# A helical minibinder against a glycerol-3-phosphate responsive antiterminator

The chemical problem at this site was one of mixed character. On the target, a glycerol-3-phosphate responsive antiterminator from Bacillaceae, phenylalanines and leucines lay among charged side chains and exposed backbone groups. A 63-residue minibinder had to cover the greasy parts while accommodating their polar neighbors. Every structure and every effect on binding described here was computed, and none was tested experimentally.

Target sequence: MSEKKKQSFTDMMKSPIIAAISSPKKLDEAMDSKCSIAFLMMGDVMSLPNYVKALQQAGMKVFVHLDFVEGVANDRSGVRYVARQAKPEGIISTKNQVIRYGKEEGMLTIQRFFLIDKSAIDKGIQMVESSRPDAVEILPGVIPKVINRLSEQTSLPLIAGGLIETLDEIQEALDAGAVAASCGSKKLWNSKV

Starting binder: MTKEEKIIAILEKLQENLARADKEHTEDGPFSDDPEEQAFHYTSTDMSFIIEAIEMIRDVLDD

Predicted structure:
Amino acid sequence: MSEKKKQSFTDMMKSPIIAAISSPKKLDEAMDSKCSIAFLMMGDVMSLPNYVKALQQAGMKVFVHLDFVEGVANDRSGVRYVARQAKPEGIISTKNQVIRYGKEEGMLTIQRFFLIDKSAIDKGIQMVESSRPDAVEILPGVIPKVINRLSEQTSLPLIAGGLIETLDEIQEALDAGAVAASCGSKKLWNSKV
Amino acid sequence: MTKEEKIIAILEKLQENLARADKEHTEDGPFSDDPEEQAFHYTSTDMSFIIEAIEMIRDVLDD
């Protein structure tokens, strides 16, 4: 069970830019970057523990996006494998049940939602009340008014993710109330915000 | 790999992920008895895969 405070996620950040790593070839650049948090968006049952360990040895906090890991089921046993063999700081998923299993294993949890309008925001709030993640990632990360509207309705840390291509887009997300932006473009990882 | 081959691989992976998500729905039963909650979950899962594929393709083209 997760007993960590909401502030534990925000306490991990030295930069508001999170390195979203979708390819093994980007691991070295993430480890050499100013980012303190990595979202691991790839891997398989064999490679995952080594990727997590390498990033942690470089001083990063690692969140595994279970939906993108091959060979690991999105069930209680799969989450237990991640928690006990890969040992990341937390997990990311779109699925309520994976969030609940992550909490049972004592990991930090980030729930990812696709939110484009008021109706989606209302549903996202309902899901958050059920699954109770430690933070929310809003997809796409490039609609500041959606970010702002959600920030008015929850005290959870909000992460803007998806389709972010420019430093201006990062700044707009932060100004709207996100605490961080998740970026797959390595060009942004060393940017000043 | 060529840029073309990399993009094809990304699209094939996207297709695999979307097919797996659909299979989980039809074989594991509904996430919830509420149809709107089910639709919201499916949209978030599908769009999560689609957005990541878009970002990966943009990375390939920017190389």

The binder laid its second helix across the site, with support from the first helix and the connecting loop. A script chose the mutations, and each mutant was built on and compared with the best design so far, which I will call the template.

1. The F40L mutant's predicted affinity for the target increased. The binder's Phe40, on the second helix, had rested against the target's Phe113, Leu115, Ala120, Lys123, Gly124 and Met127. Leucine let go of Ala120 and Gly124 but kept the rest, while the binder's Phe31 shifted onto Met127 and its Ser44 reached Phe113. I infer that a smaller hydrophobic side chain let the neighboring residues settle more comfortably. F40L entered the template.

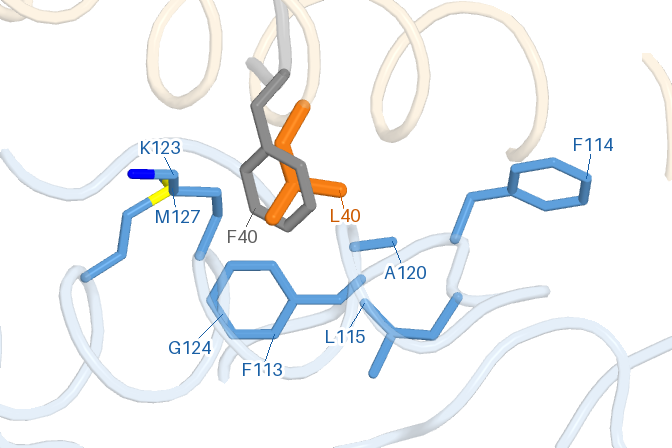
F40L beside the target's Phe113, Leu115, Lys123 and Met127, with the old side chain in gray, the new one in orange and target residues in blue. Dashes in these pictures mark polar contacts in a single prediction; a bond that most other predictions lack is treated as absent in the text.

2. In terms of predicted binding, R20K with E36R and D59G was a step backward from the template. The binder's Arg20 had only grazed the target's Asp67, and lysine found no steady partner. Arg36 placed a positive charge against the target's Lys123, where Glu36 had formed a salt bridge, and the binder's Asp34 lost its bridge to that lysine too. Gly59 gave up a bridge to the target's Lys26. Lost charge pairing was a plausible cause, though the mutations could not be separated.

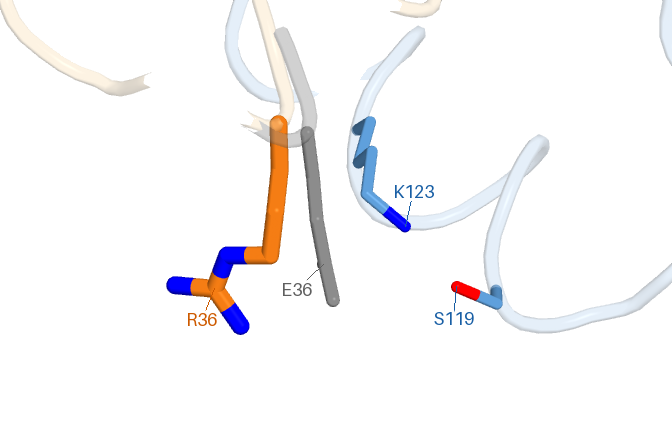
E36R near the target's Ser119 and Lys123.

3. Introduced into the template, P30V produced no net change in modeled binding. Neither proline nor valine at this binder loop position held a steady target contact. The adjacent Phe31 merely exchanged the target's Met127 for Gln97, and the template stayed as it was.

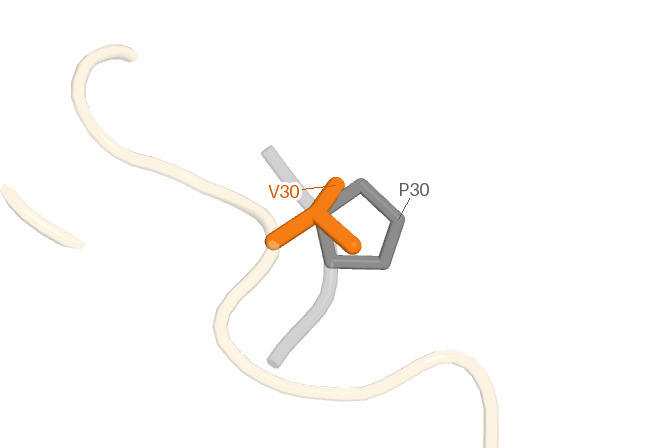
P30V, with no target residue close enough to be drawn.

4. M47Y was likely a major setback. The binder's Met47, in the middle of the second helix, had leaned on the target's Phe114. With tyrosine, the complex could not be modeled with confidence, so there were no new contacts to interpret. A rigid ring may not have fitted where a flexible methionine could.

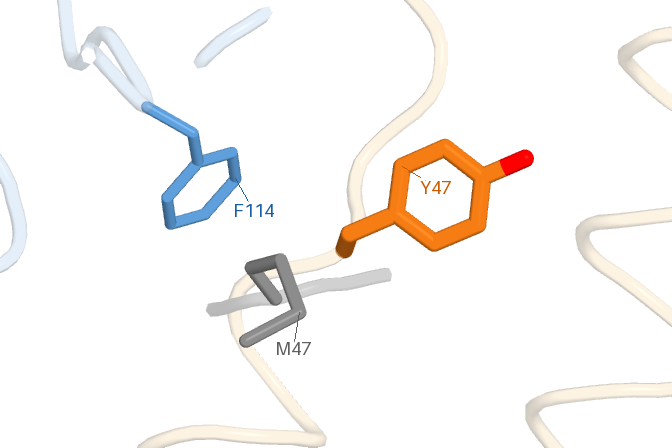
M47Y next to the target's Phe114.

5. The mutant combining H41E, E55D and D59N showed increased predicted affinity. Like the histidine before it, the binder's Glu41 lay against the target's Lys95, but it added a hydrogen bond to the Asn96 backbone. The shorter Asp55 kept the hydrogen bond to the target's Leu163 backbone and also nestled against that residue. Asn59 traded the Lys26 salt bridge for a hydrogen bond to the target's Gly184 backbone. Better pairing with exposed backbone may have explained the gain, though no single mutation could take the credit. All three were carried forward.

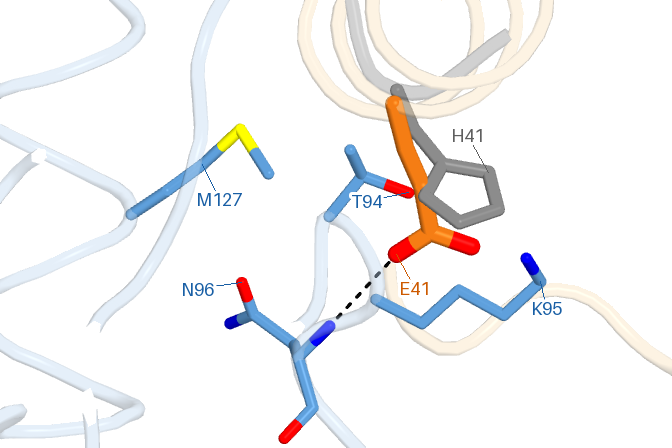
H41E among the target's Thr94, Lys95, Asn96 and Met127.

6. For predicted binding, F31Y with M56Q was neither a gain nor a loss. In the binder's loop, Phe31 had touched the target's Asn96 and Met127. Tyrosine kept Asn96, left Met127, reached Gln97 and hydrogen-bonded to Arg100. The binder's Gln56 sat against the target's Ser22, as methionine had. The new hydrogen bond brought no evident benefit, and neither mutation was kept.

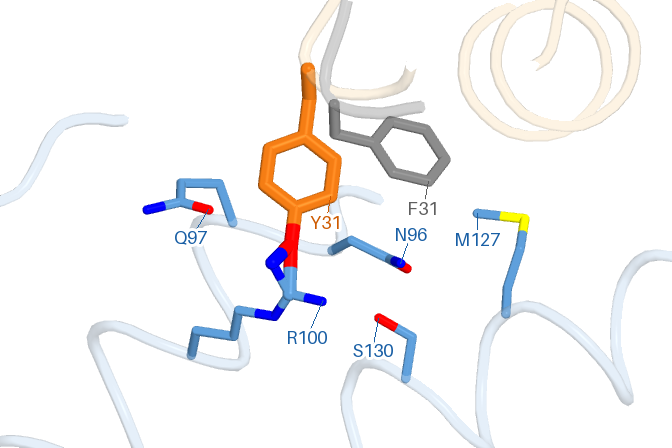
F31Y near the target's Asn96, Gln97, Arg100 and Met127.

7. Introduced into the template, S44Y with M56Q produced a large loss in computed binding. The binder's Ser44 had fitted against the target's Thr94 and Phe113 and hydrogen-bonded to the Phe114 backbone. Tyrosine touched all of them but lost that bond, and the binder's Leu40 came away from Phe113 and Leu115. Gln56 again stayed on the target's Ser22. Since M56Q had been tolerated in the previous pair, suspicion fell on the bulky tyrosine.

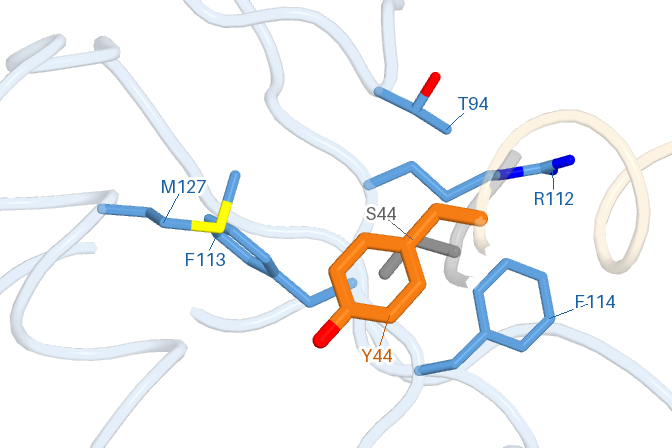
S44Y beside the target's Thr94, Phe113 and Phe114.

8. E37M with L40K and I54Q was likely a severe setback. In the template, the binder's Glu37 had touched the target's Met127, Leu40 had occupied the patch around Phe113, and Ile54 had covered Leu163. The mutant gave no reliable bound arrangement. Putting a charge and an amide at two hydrophobic contacts could well have been costly, but the individual contributions remained unknown.

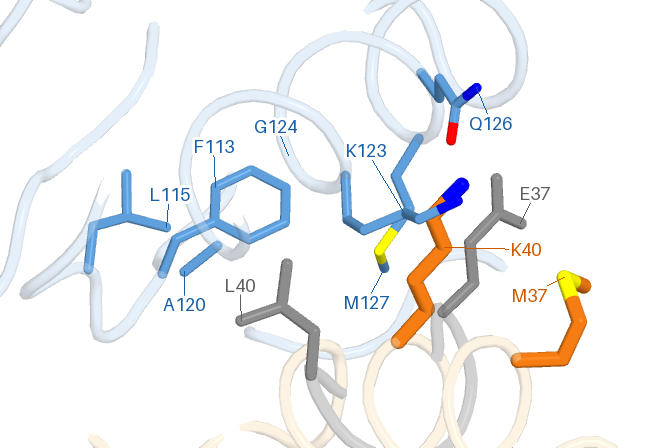
L40K and E37M laid onto the earlier design's pose, near the target's Phe113, Leu115, Lys123 and Met127.

9. With K13R and L40I, predicted affinity was maintained. On the binder's first helix, Arg13 replaced lysine's salt bridge to the target's Glu70 with a hydrogen bond to the Ser22 backbone. Ile40 kept the target's Phe113, Lys123 and Met127, although it missed Leu115. This suggested that the patch accepted either branched aliphatic side chain. The template kept Lys13 and Leu40.

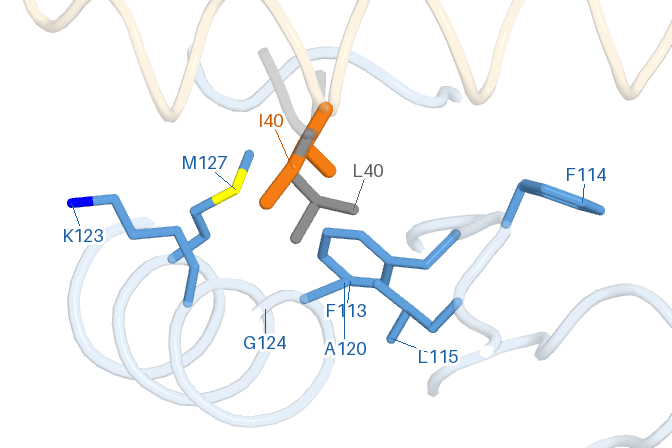
L40I against the target's Phe113, Leu115, Lys123 and Met127.

10. In terms of modeled binding, E24Q was level with the template. The binder's Glu24, on the first helix, had formed a salt bridge with the target's Lys95 and a hydrogen bond with Asn74, but it also sat near the negative Asp67. Glutamine only brushed Asn74 and Lys95. Removing the charge probably gave up attraction and repulsion in similar measure, and the mutation was left behind.

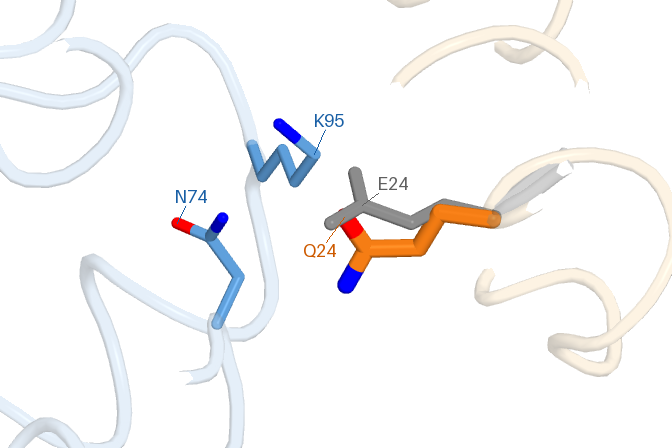
E24Q near the target's Asn74 and Lys95.

11. Introduced together, P30V and Q38R produced a gain in predicted binding. This time the binder's Val30 rested on the target's Lys95, where proline had made no steady contact, and its Glu41 reached Met127. Position 38, on the second helix, had no lasting target partner as either glutamine or arginine. Because P30V alone had been neutral in an earlier template, the gain could have come from Arg38, the changed background or the combination; the contacts did not settle it. Both mutations joined the template.

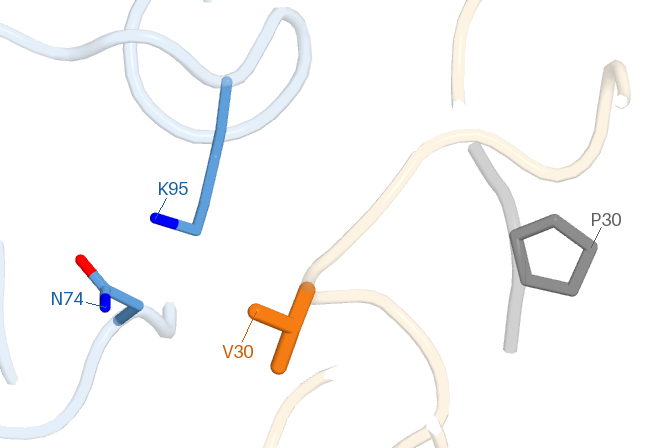
P30V near the target's Asn74 and Lys95, with the old binder laid onto the new pose.

12. T45Q was likely a wash. The binder's Thr45 had hydrogen-bonded to the target's Thr94 and Lys95, whereas the longer glutamine lay against Asp67 and bonded there instead. One set of polar partners apparently substituted for another, and threonine stayed.

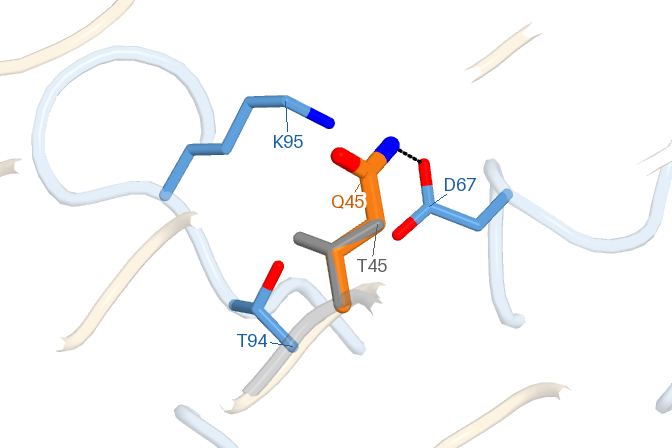
T45Q among the target's Asp67, Thr94 and Lys95.

13. The D55R mutant's computed affinity decreased. The binder's Asp55 had sat against the target's Leu163 and bonded to its backbone. Arginine reached instead to Ser22 and Gly184, and the binder's Asn59 lost its own bond to the Gly184 backbone. Both aspartate and glutamate had engaged the Leu163 backbone, so this spot seemed to call for a hydrogen-bond acceptor, a role that arginine's side chain could not fill.

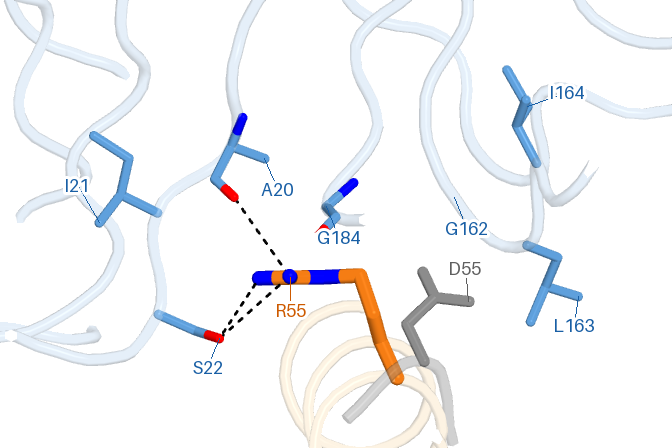
D55R near the target's Ser22, Leu163 and Gly184.

14. For predicted binding, F49Y was neither an advance nor a retreat. The ring at binder position 49 lay on the target's Asp67 and Phe68 either way, and the hydroxyl added a hydrogen bond to the Asp67 backbone. That bond may only have repaid the cost of taking the hydroxyl out of water. Phenylalanine remained.

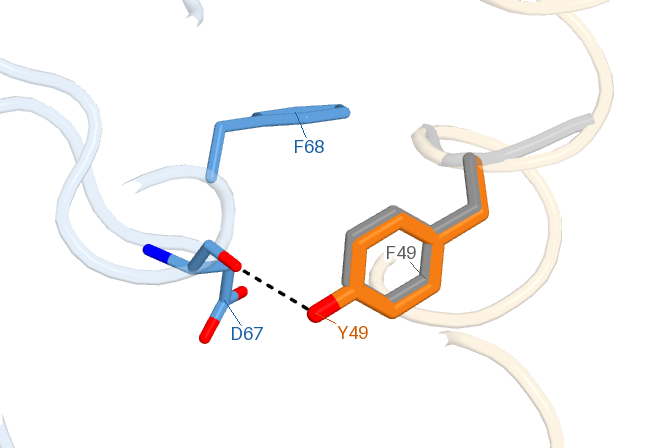
F49Y against the target's Asp67 and Phe68.

15. Introduced alone into the template, S44Y produced a loss in modeled binding. The binder's tyrosine spread over the target's Thr94, Phe113, Phe114 and Met127, but again forfeited serine's hydrogen bond to the Phe114 backbone. The loss was less severe than in the earlier pair, which had a different template, but it could now be assigned to this mutation. Extra surface contact evidently did not replace a small, well-placed hydroxyl.

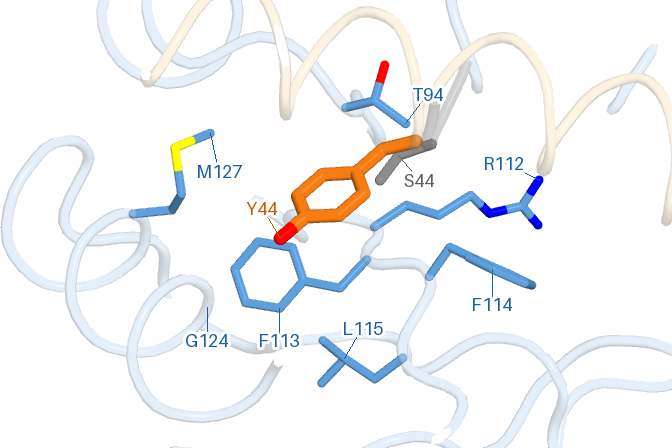
S44Y among the target's Thr94, Phe113, Phe114 and Met127.

16. E41L with E52H was likely a setback. The binder's Leu41 still touched the target's Lys95, but it lost Met127 and could not reproduce glutamate's bond to the Asn96 backbone. The binder's His52 lay against the target's Ser22, Met41 and Phe68 without the hydrogen bond that Glu52 had made to Ser22. Each mutation removed an acid and its polar contact, so either or both could have been responsible.

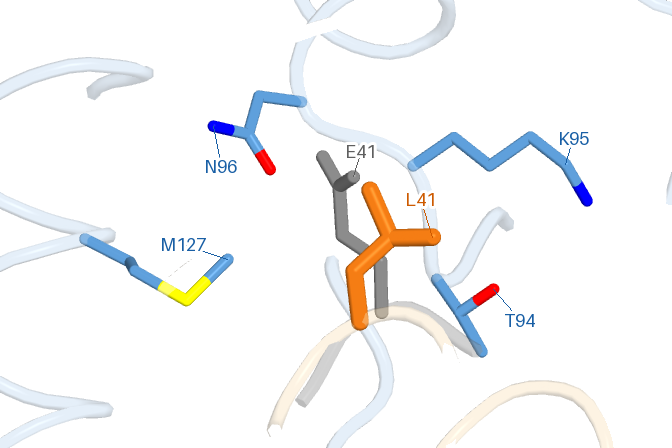
E41L near the target's Lys95, Asn96 and Met127.

17. Predicted affinity decreased for the mutant carrying E37Q and S48L. The binder's Gln37 preserved glutamate's contacts with the target's Asn96 and Met127. Leu48 gained contact with the target's His65 and Phe68 but gave up serine's hydrogen bond to Arg112. Depriving that arginine of a polar partner seemed the likelier cause, although the lost charge at binder position 37 could also have mattered.

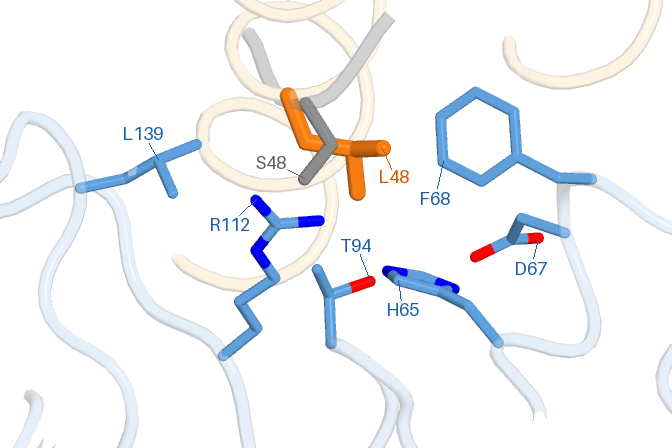
S48L among the target's His65, Phe68 and Arg112.

18. In terms of computed binding, L40N with M56Q was a step down from the template. The binder's Leu40 had touched the target's Phe113, Lys123 and Met127, whereas asparagine held only Met127, and the binder's Glu36 lost its salt bridge to Lys123. Gln56 once more kept the contact with the target's Ser22. The likeliest reading was that a short polar side chain served the hydrophobic patch poorly.

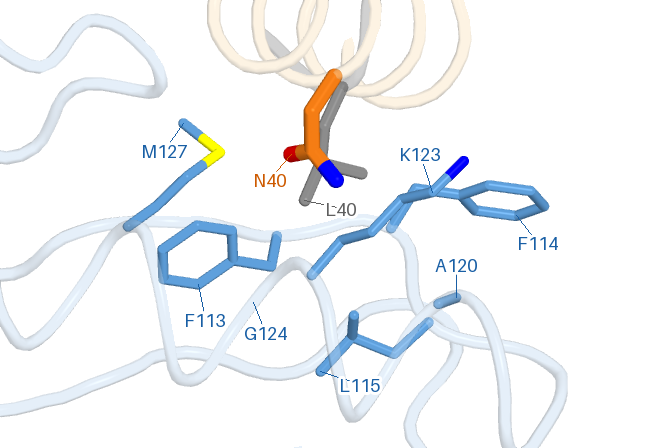
L40N near the target's Phe113, Lys123 and Met127.

The best design overall was mutant 11, which carried P30V, Q38R, F40L, H41E, E55D and D59N. It was predicted to bind far better than the starting design, and its interface was modeled with confidence.

Final binder: MTKEEKIIAILEKLQENLARADKEHTEDGVFSDDPEERALEYTSTDMSFIIEAIDMIRNVLDD

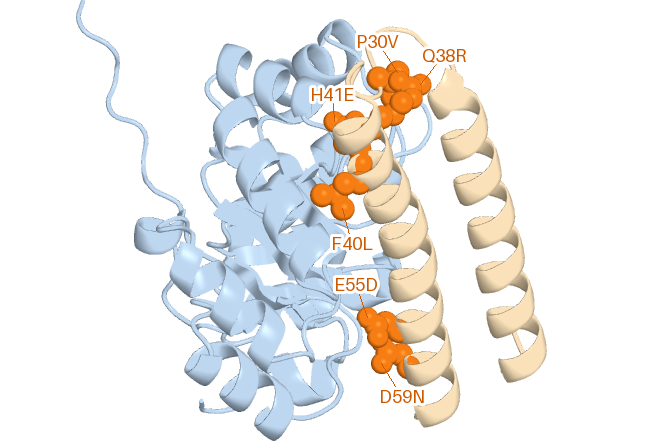
The whole final complex, with the target in pale blue, the binder in pale orange and the side chains that differ from the start as orange spheres.

So what did this target want? The predictions favored an interface carried by the binder's second helix, with moderately sized hydrophobic side chains: leucine or isoleucine at position 40 against the target's Phe113 and Met127, and methionine at 47 against Phe114. The binder's Phe49 covered the target's Phe68, and its Ile51 and Ile54 covered Leu163, though neither isoleucine was varied alone.

Between these, the predictions favored precise polar contacts: the binder's Ser44 to the target's Phe114 backbone and, on evidence from combined mutations, Ser48 to Arg112 and Glu36 to Lys123. The binder's Glu41, Asp55 and Asn59 were favored as a set, meeting the target's backbone at Asn96, Leu163 and Gly184, and Val30 and Arg38 as a pair. Binder positions 24, 45 and 49 tolerated the substitutions tried without predicted gain. The changes to avoid were tyrosine at 44 or 47, arginine at 55 and, less certainly, polar or charged residues at 40, leucine at 48 and a positive charge facing the target's Lys123.